The target is a DUF892 family protein from Rubrobacteraceae. The nanobody is modelled against a largely helical site, where exposed leucines lie among polar side chains and neighbouring loops supply charged groups.

Target sequence: MSDTQGLRRKLVEYVEYVRALEQNVLLQLDSLILNTRDPELAGIFRQHKEETRDQQRRLRERRTALGRGLGLSSARKDLAAIAAAQVKGVGDVLRPDKGVQNARDAFVTEHAEIAAYELLGRLAERAGDRETAEVARVNRAEEEAMAARIAENWDRFLDLDLREQGLGSRA

Starting nanobody: QLQLVESGGGLVQAGGSMRLSCAASGSIIDKVMGWHRQAPGKQRELVAAIFDDRIQYDDSVKGRFTISRDNTKNTVYLQMNSLKVEDTAVYYCARLKSGIFAPHYWGQGTQVTVSS

The predicted pose of the binder on its target:
């Protein structure tokens, strides 16, 4: 296998990894939307769910195009099942209805995606795939914007959490 | 670790009804619970989710499907009415998590087949 074909096969593997990550994030957003009682904060998550669906579509299109160029099957894998692997000893340490936990979880998630898209873009450039590099750039920018939206609302998340715990009498 | 067991699937004629149940091994209070489905060759996708008094449905099932829960039995239900052939899929019960590093929990799935 030539170095170019090797890089493009590695790129396909990275695209599949990022697709699995985005499927897990979509499930996380479903949880955040339902367990965030502040309508404006839930709206931010709902908007980002639609952005995440668009990101999945762009990645799926690149996976299909790369598969045709390499002669790989276009058969879909169950990405939700890949992401659902059980991990013994990892308990449910986060409660789903707390504003501070939701903000932290969402912010960490966006930065994991930013890192994933940074690496995807760099691999795509080395593989000579400008279209996948552009998808990575677009998707990363959306994740950076979402991280900023979360960060603009730290106090609102904190106020929500304190009220739900009975500590927000003035706030 | 919460275990989820689905039941109630099977074969049904188009236009018919079916009720799925998901028995949880522990409390479902303060947890986001949901139903997802996976048709052959497609991604597993949300059907409905419930948290406390809040419910979300996929647009394709609104008005036909109803999610509900019984906290005393730790059970989540999916009532499916006006079934279409397009609803044919494996249906999974899920406990959805808000954090990226905690796994979502899934049942084994139950097959629903809608014949024309």

Residues are numbered sequentially along each chain, without an antibody numbering scheme. All structures and effects on binding are computed estimates, and none has been measured.

At the start, binder Val32 in CDR1 and Phe51 in CDR2 cover target Leu34, while binder Asp52 and Asp53 pair with target Arg37. CDR3 lies across target Leu27, Gln28 and Ser31 and reaches target Asp92. Each variant is compared with its parent, the best design so far.

The first variant combines L96M and S98T in CDR3. Binder Leu96 rests on target Leu27, and binder Ser98 hydrogen-bonds to target Gln28, Ser31 and Asn35. The pair is predicted to boost binding and is carried forward. Met96 lies against target Asp30 and Ser31, while Thr98 trades the side-chain bonds for one to target Asp105. Linking two helical segments may help, though neither swap is tested alone.

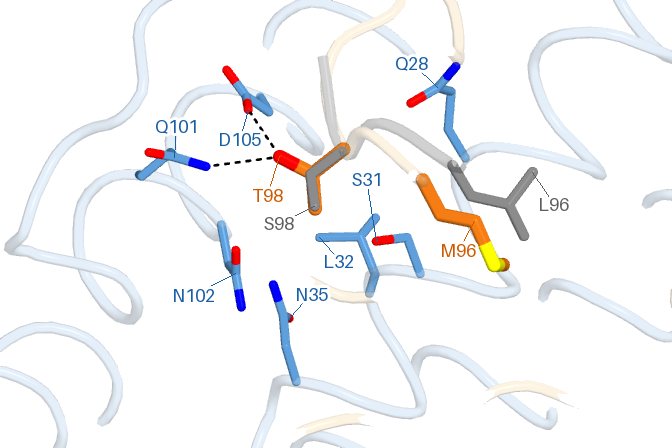
L96M and S98T near target Gln28, Ser31 and Asp105, with old side chains gray, new ones orange and target residues blue. In every panel, a dashed line is a polar contact in that particular model; the discussion ignores those that don't recur across predictions.

R95Q, T98H and I100H come next. Binder Arg95 grazes target Leu94, Thr98 bonds to target Asp105, and Ile100 touches target Asn24 and Thr109. The variant scores far below the parent and is dropped. It cannot be placed reliably on the target, so contacts offer no explanation.

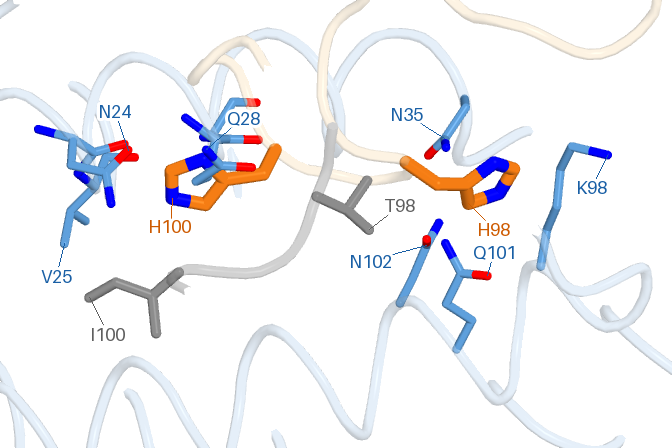
T98H and I100H laid onto the parent's pose, near target Asn24, Gln28 and Asn35.

K97Y and Y105K exchange two binder side chains that engage target Asp92, the lysine by a salt bridge and the tyrosine by a hydrogen bond. The exchange is predicted to be neutral, and the parent stays. Tyr97 now hydrogen-bonds to target Asp92, while Lys105 has no lasting partner. One tyrosine plausibly stands in for the other.

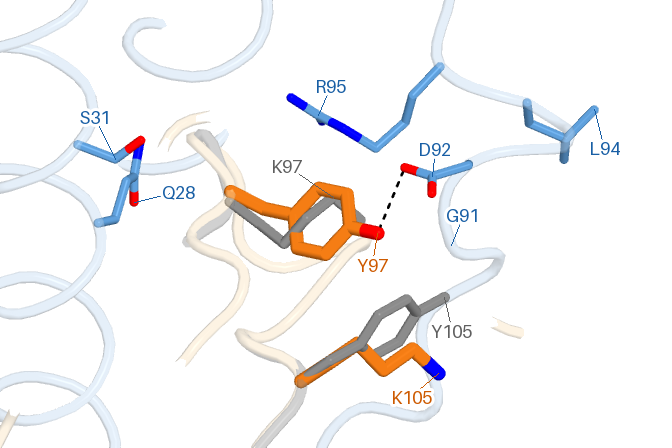
K97Y and Y105K beside target Ser31, Gly91 and Asp92.

In CDR1, K31L replaces a lysine that skims target Leu94, and V32M a valine lying on target Ser31 and Asn35. This variant is predicted to bind better and becomes the parent. Met32 keeps both contacts and adds target Leu34, which binder Ala49 now also meets. Leu31 makes no persistent contact, so fuller burial of the target leucine is the likelier explanation, although the swaps are not separated.

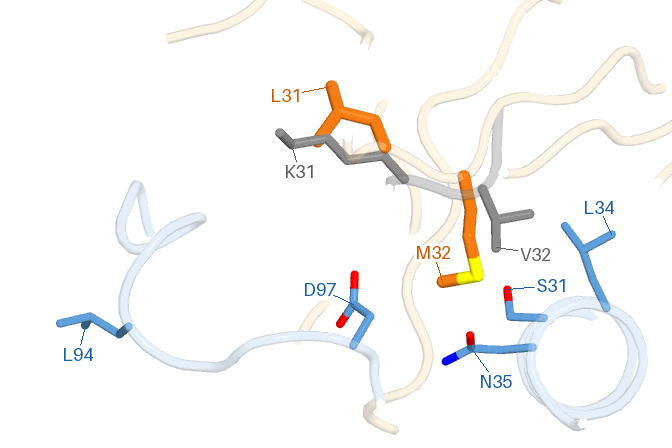
K31L and V32M with target Ser31, Leu34, Asn35 and Leu94.

D30G removes a binder aspartate with no regular partner, while I100R replaces an isoleucine seated on target Leu21 and Thr109. Together they are predicted to destabilize the complex severely, and neither is kept. The nanobody shifts, Gly30 brushes target Val93, and Arg100 finds no stable contact. Binder Asp53 also loses target Arg37. A charged side chain probably fits poorly where the isoleucine sat.

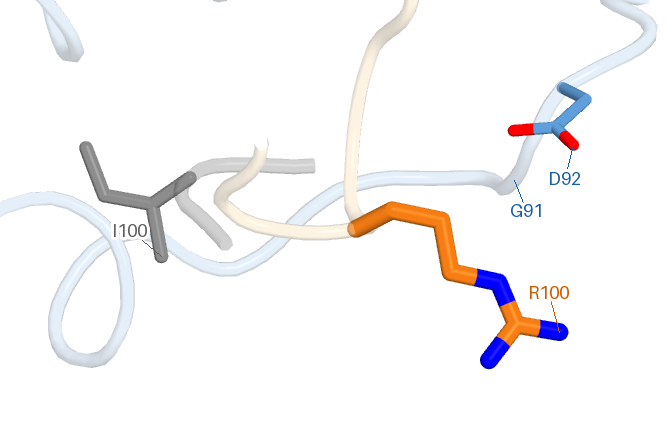
I100R near target Gly91 and Asp92, with the parent laid onto the variant's pose.

D30Y, D52L and D53G replace the same unengaged aspartate and the two that form salt bridges with target Arg37. The set is predicted to be strongly deleterious and is discarded. No dependable pose emerges, but removing both countercharges to the arginine is a plausible cause.

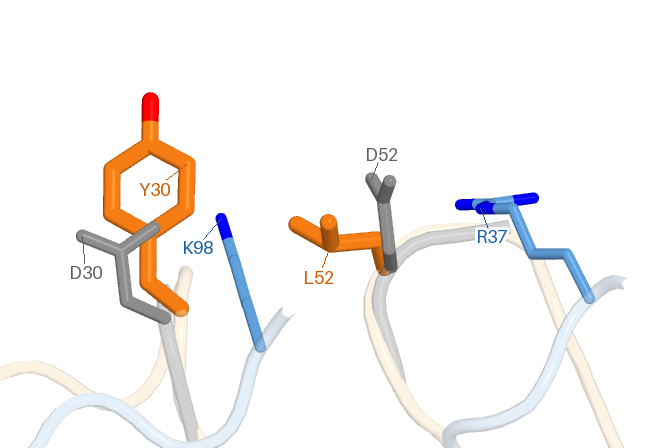
D30Y and D52L laid onto the parent's pose, with target Arg37 and Lys98.

Q56E changes a glutamine lying on target Ile33 and Leu34, and A102G an alanine just within reach of target Gln28. The variant is predicted to bind worse, so the parent stands. Glu56 keeps its packing and gains a salt bridge to target Arg46, while Gly102 grazes target Gly91. However, binder Lys97 loses its salt bridge to target Asp92, and Thr98 its bond to target Gln28. A more flexible CDR3 may outweigh the added charge pairing.

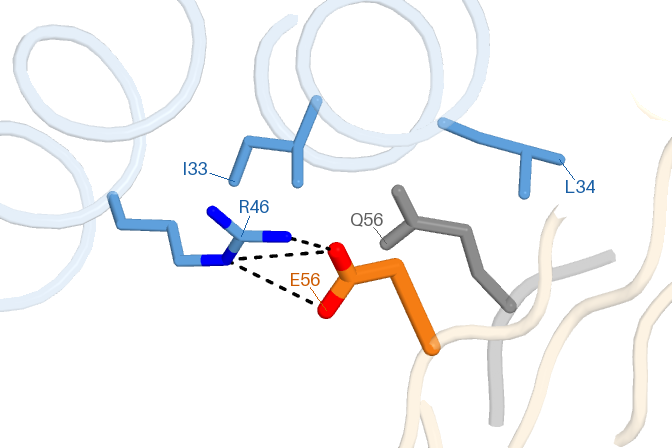
Q56E beside target Ile33, Leu34 and Arg46.

Another variant joins D30G, at the unengaged position, with Q56E, over target Ile33 and Leu34, and I100M, over target Leu21 and Thr109. It scores far below the parent and is set aside. Its placement is uncertain, leaving the cause unresolved, although a hydrophobic residue at binder position 100 is evidently not enough in this combination.

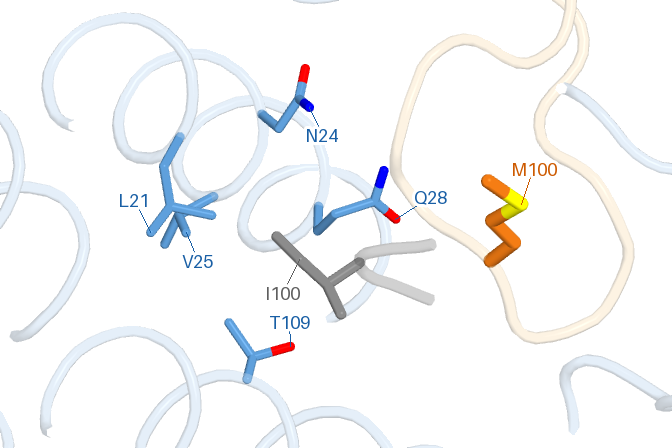
I100M laid onto the parent's pose, near target Leu21, Asn24 and Thr109.

A49V and R54M alter CDR2. Binder Ala49 touches target Leu34, and binder Arg54 hydrogen-bonds to the backbone of target Leu34 and Thr36, despite the nearby positive charge of target Arg37. The swaps are predicted to diminish binding sharply and are not retained. No clear binding mode is found. Methionine cannot donate those hydrogen bonds, and valine may crowd the target leucine.

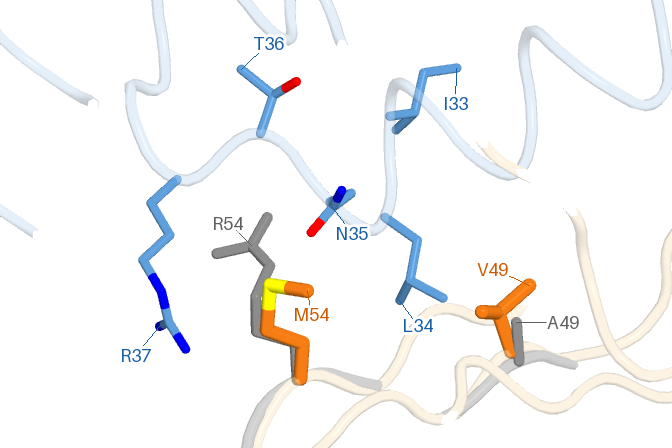
A49V and R54M laid onto the parent's pose, along target Ile33 to Arg37.

D30G is next combined with R54F and T98R. Binder Asp30 is unengaged, Arg54 holds the target backbone, and Thr98 contacts target Ser31, Leu32 and Asp105. The predicted effect is highly deleterious, and the parent remains. The pose is undetermined, but lost hydrogen bonds or the length of Arg98 could contribute.

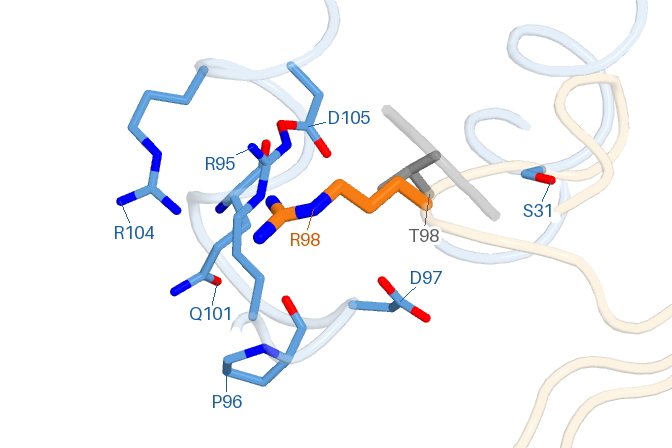
T98R laid onto the parent's pose, among target Ser31, Arg95, Arg104 and Asp105.

Pairing R54F with M96H changes the same backbone-binding arginine and the methionine resting on target Asp30. This variant is predicted to bind far worse and is dropped. It too lacks a trustworthy pose. The recurring loss of binder Arg54 is suggestive, but other swaps accompany it each time.

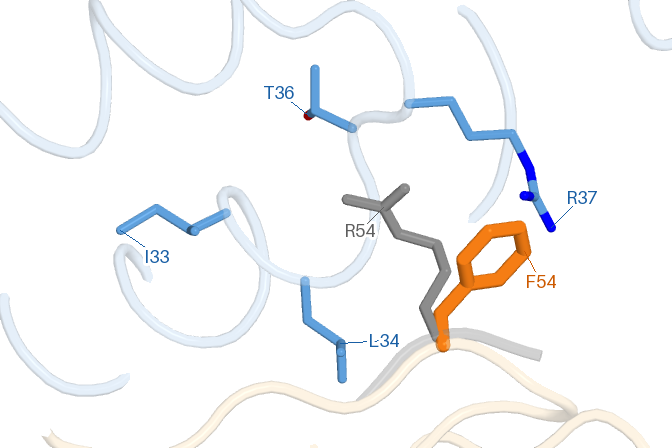
R54F laid onto the parent's pose, near target Leu34, Thr36 and Arg37.

T98H, P103T and H104Y all fall in CDR3. Binder Thr98 bonds to target Gln28 and Asp105, Pro103 skims target Gln28, and His104 lies on target Leu27 and bonds to its backbone. The trio is predicted to stabilize the complex and is carried forward. In a shifted pose, His98 hydrogen-bonds to target Ser31, Asn102 and, through its own backbone, target Arg95. Thr103 meets target Gly89 and Gly91, and Tyr104 adds target Ser31 to the old contacts. These gains apparently outweigh the lost salt bridge from binder Lys97 to target Asp92. T98H also appeared in a low-scoring variant, so its value may depend on its companions.

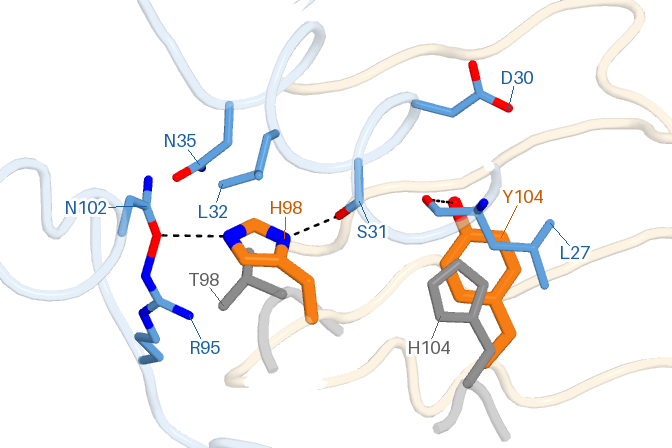
T98H and H104Y with target Leu27, Ser31, Arg95 and Asn102.

On this parent, R54F is combined with G99A and I100L. Binder Arg54 bonds to target Leu34, the backbones of Gly99 and Ile100 bond to target Gln28, and Ile100 rests on target Asp105 and Val108. Predicted binding is greatly diminished, and the swaps are rejected. No reliable pose results. Besides the missing arginine, altered loop geometry may be responsible.

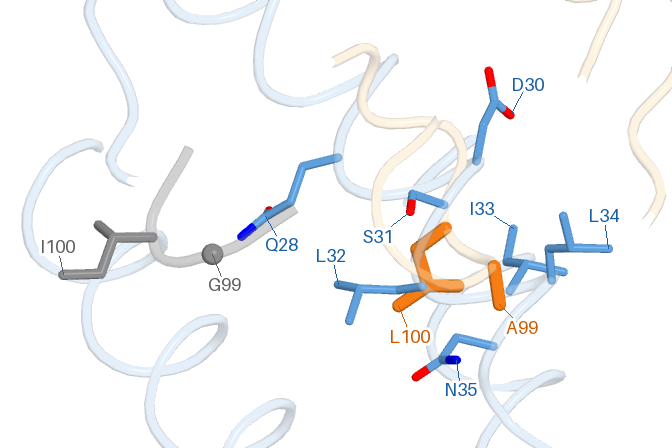
G99A and I100L laid onto the parent's pose, near target Gln28, Ser31 and Leu32.

Q56N shortens a glutamine that now only brushes target Asp30, Ile33 and Leu34, and G99K replaces the glycine bonded to target Gln28. The variant scores far below the parent and is not kept. Asn56 retains the faint contacts, whereas Lys99 loses the bond and merely grazes its surroundings. Binder Ala49 also leaves target Leu34. Both swaps tried at binder position 99 are consistent with a turn that prefers glycine.

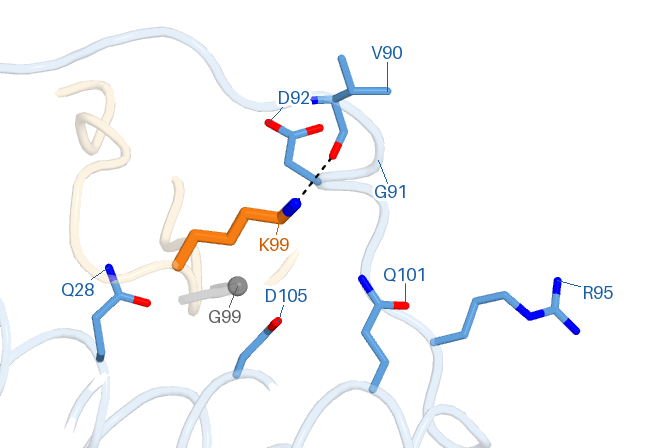
G99K among target Gln28, Gly91, Asp92 and Asp105.

I100E, A102Q and T103S follow. Binder Ile100 lies on target Asp105 and Val108, Ala102 on target Leu27 and Gln28, and Thr103 on target Gly89 and Gly91. A large destabilization is predicted, so the parent is retained. The pose moves, leaving Glu100 loosely near target Val87 to Gly89, Gln102 skimming target Ala84, and Ser103 without a steady partner. Repulsion from target Asp105 and crowding at binder position 102 are possible causes.

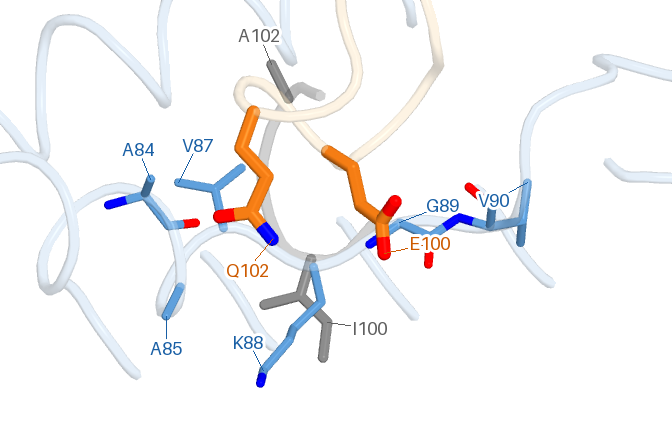
I100E and A102Q near target Ala84, Val87 and Lys88, with the parent laid onto the variant's pose.

Q56G removes the lightly engaged glutamine, while F101Y adds a hydroxyl to a ring set among target Leu21, Asn24, Lys88 and Gly89. The pair is predicted to be severely deleterious and is discarded. The resulting pose is too uncertain to interpret. Burying the hydroxyl or loosening CDR2 with glycine could each be costly.

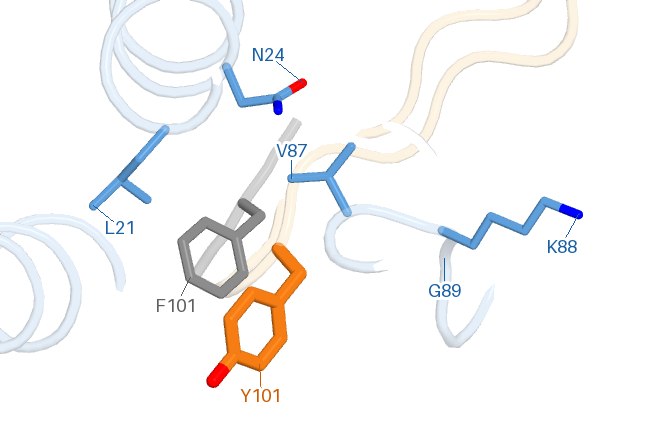
F101Y with target Leu21, Asn24, Lys88 and Gly89.

The best design carries K31L, V32M, L96M, S98H (by way of threonine), P103T and H104Y. It scores far above the start, and its interface is predicted with confidence.

Final nanobody: QLQLVESGGGLVQAGGSMRLSCAASGSIIDLMMGWHRQAPGKQRELVAAIFDDRIQYDDSVKGRFTISRDNTKNTVYLQMNSLKVEDTAVYYCARMKHGIFATYYWGQGTQVTVSS

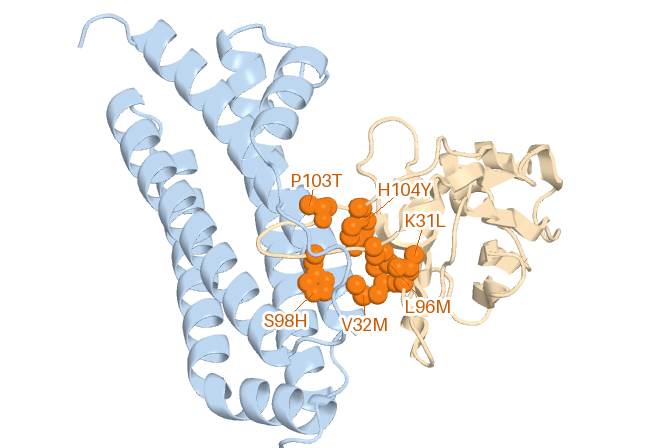
The final complex, with the target pale blue, the binder pale orange and side chains that differ from the start as orange spheres.

The predictions favor a binder that covers the target helix from Leu27 to Asn35 with nonpolar and aromatic side chains, here Met32, Ala49, Phe51, Met96, Tyr104 and Trp106. Around target Arg37, they favor acidic residues at binder positions 52 and 53, with Arg54 donating a hydrogen bond to the target backbone. In CDR3, the preferred combination is a hydrogen-bonding His98, glycine at 99, hydrophobic Ile100 and Phe101, a small Ala102, and Thr103 against the target's glycine-rich loop. A salt bridge to target Asp92 appears dispensable. The predictions disfavor stripping CDR2 of its charges, enlarging binder Gly99, or placing charge at binder position 100, although each of these inferences rests on swaps made in combination.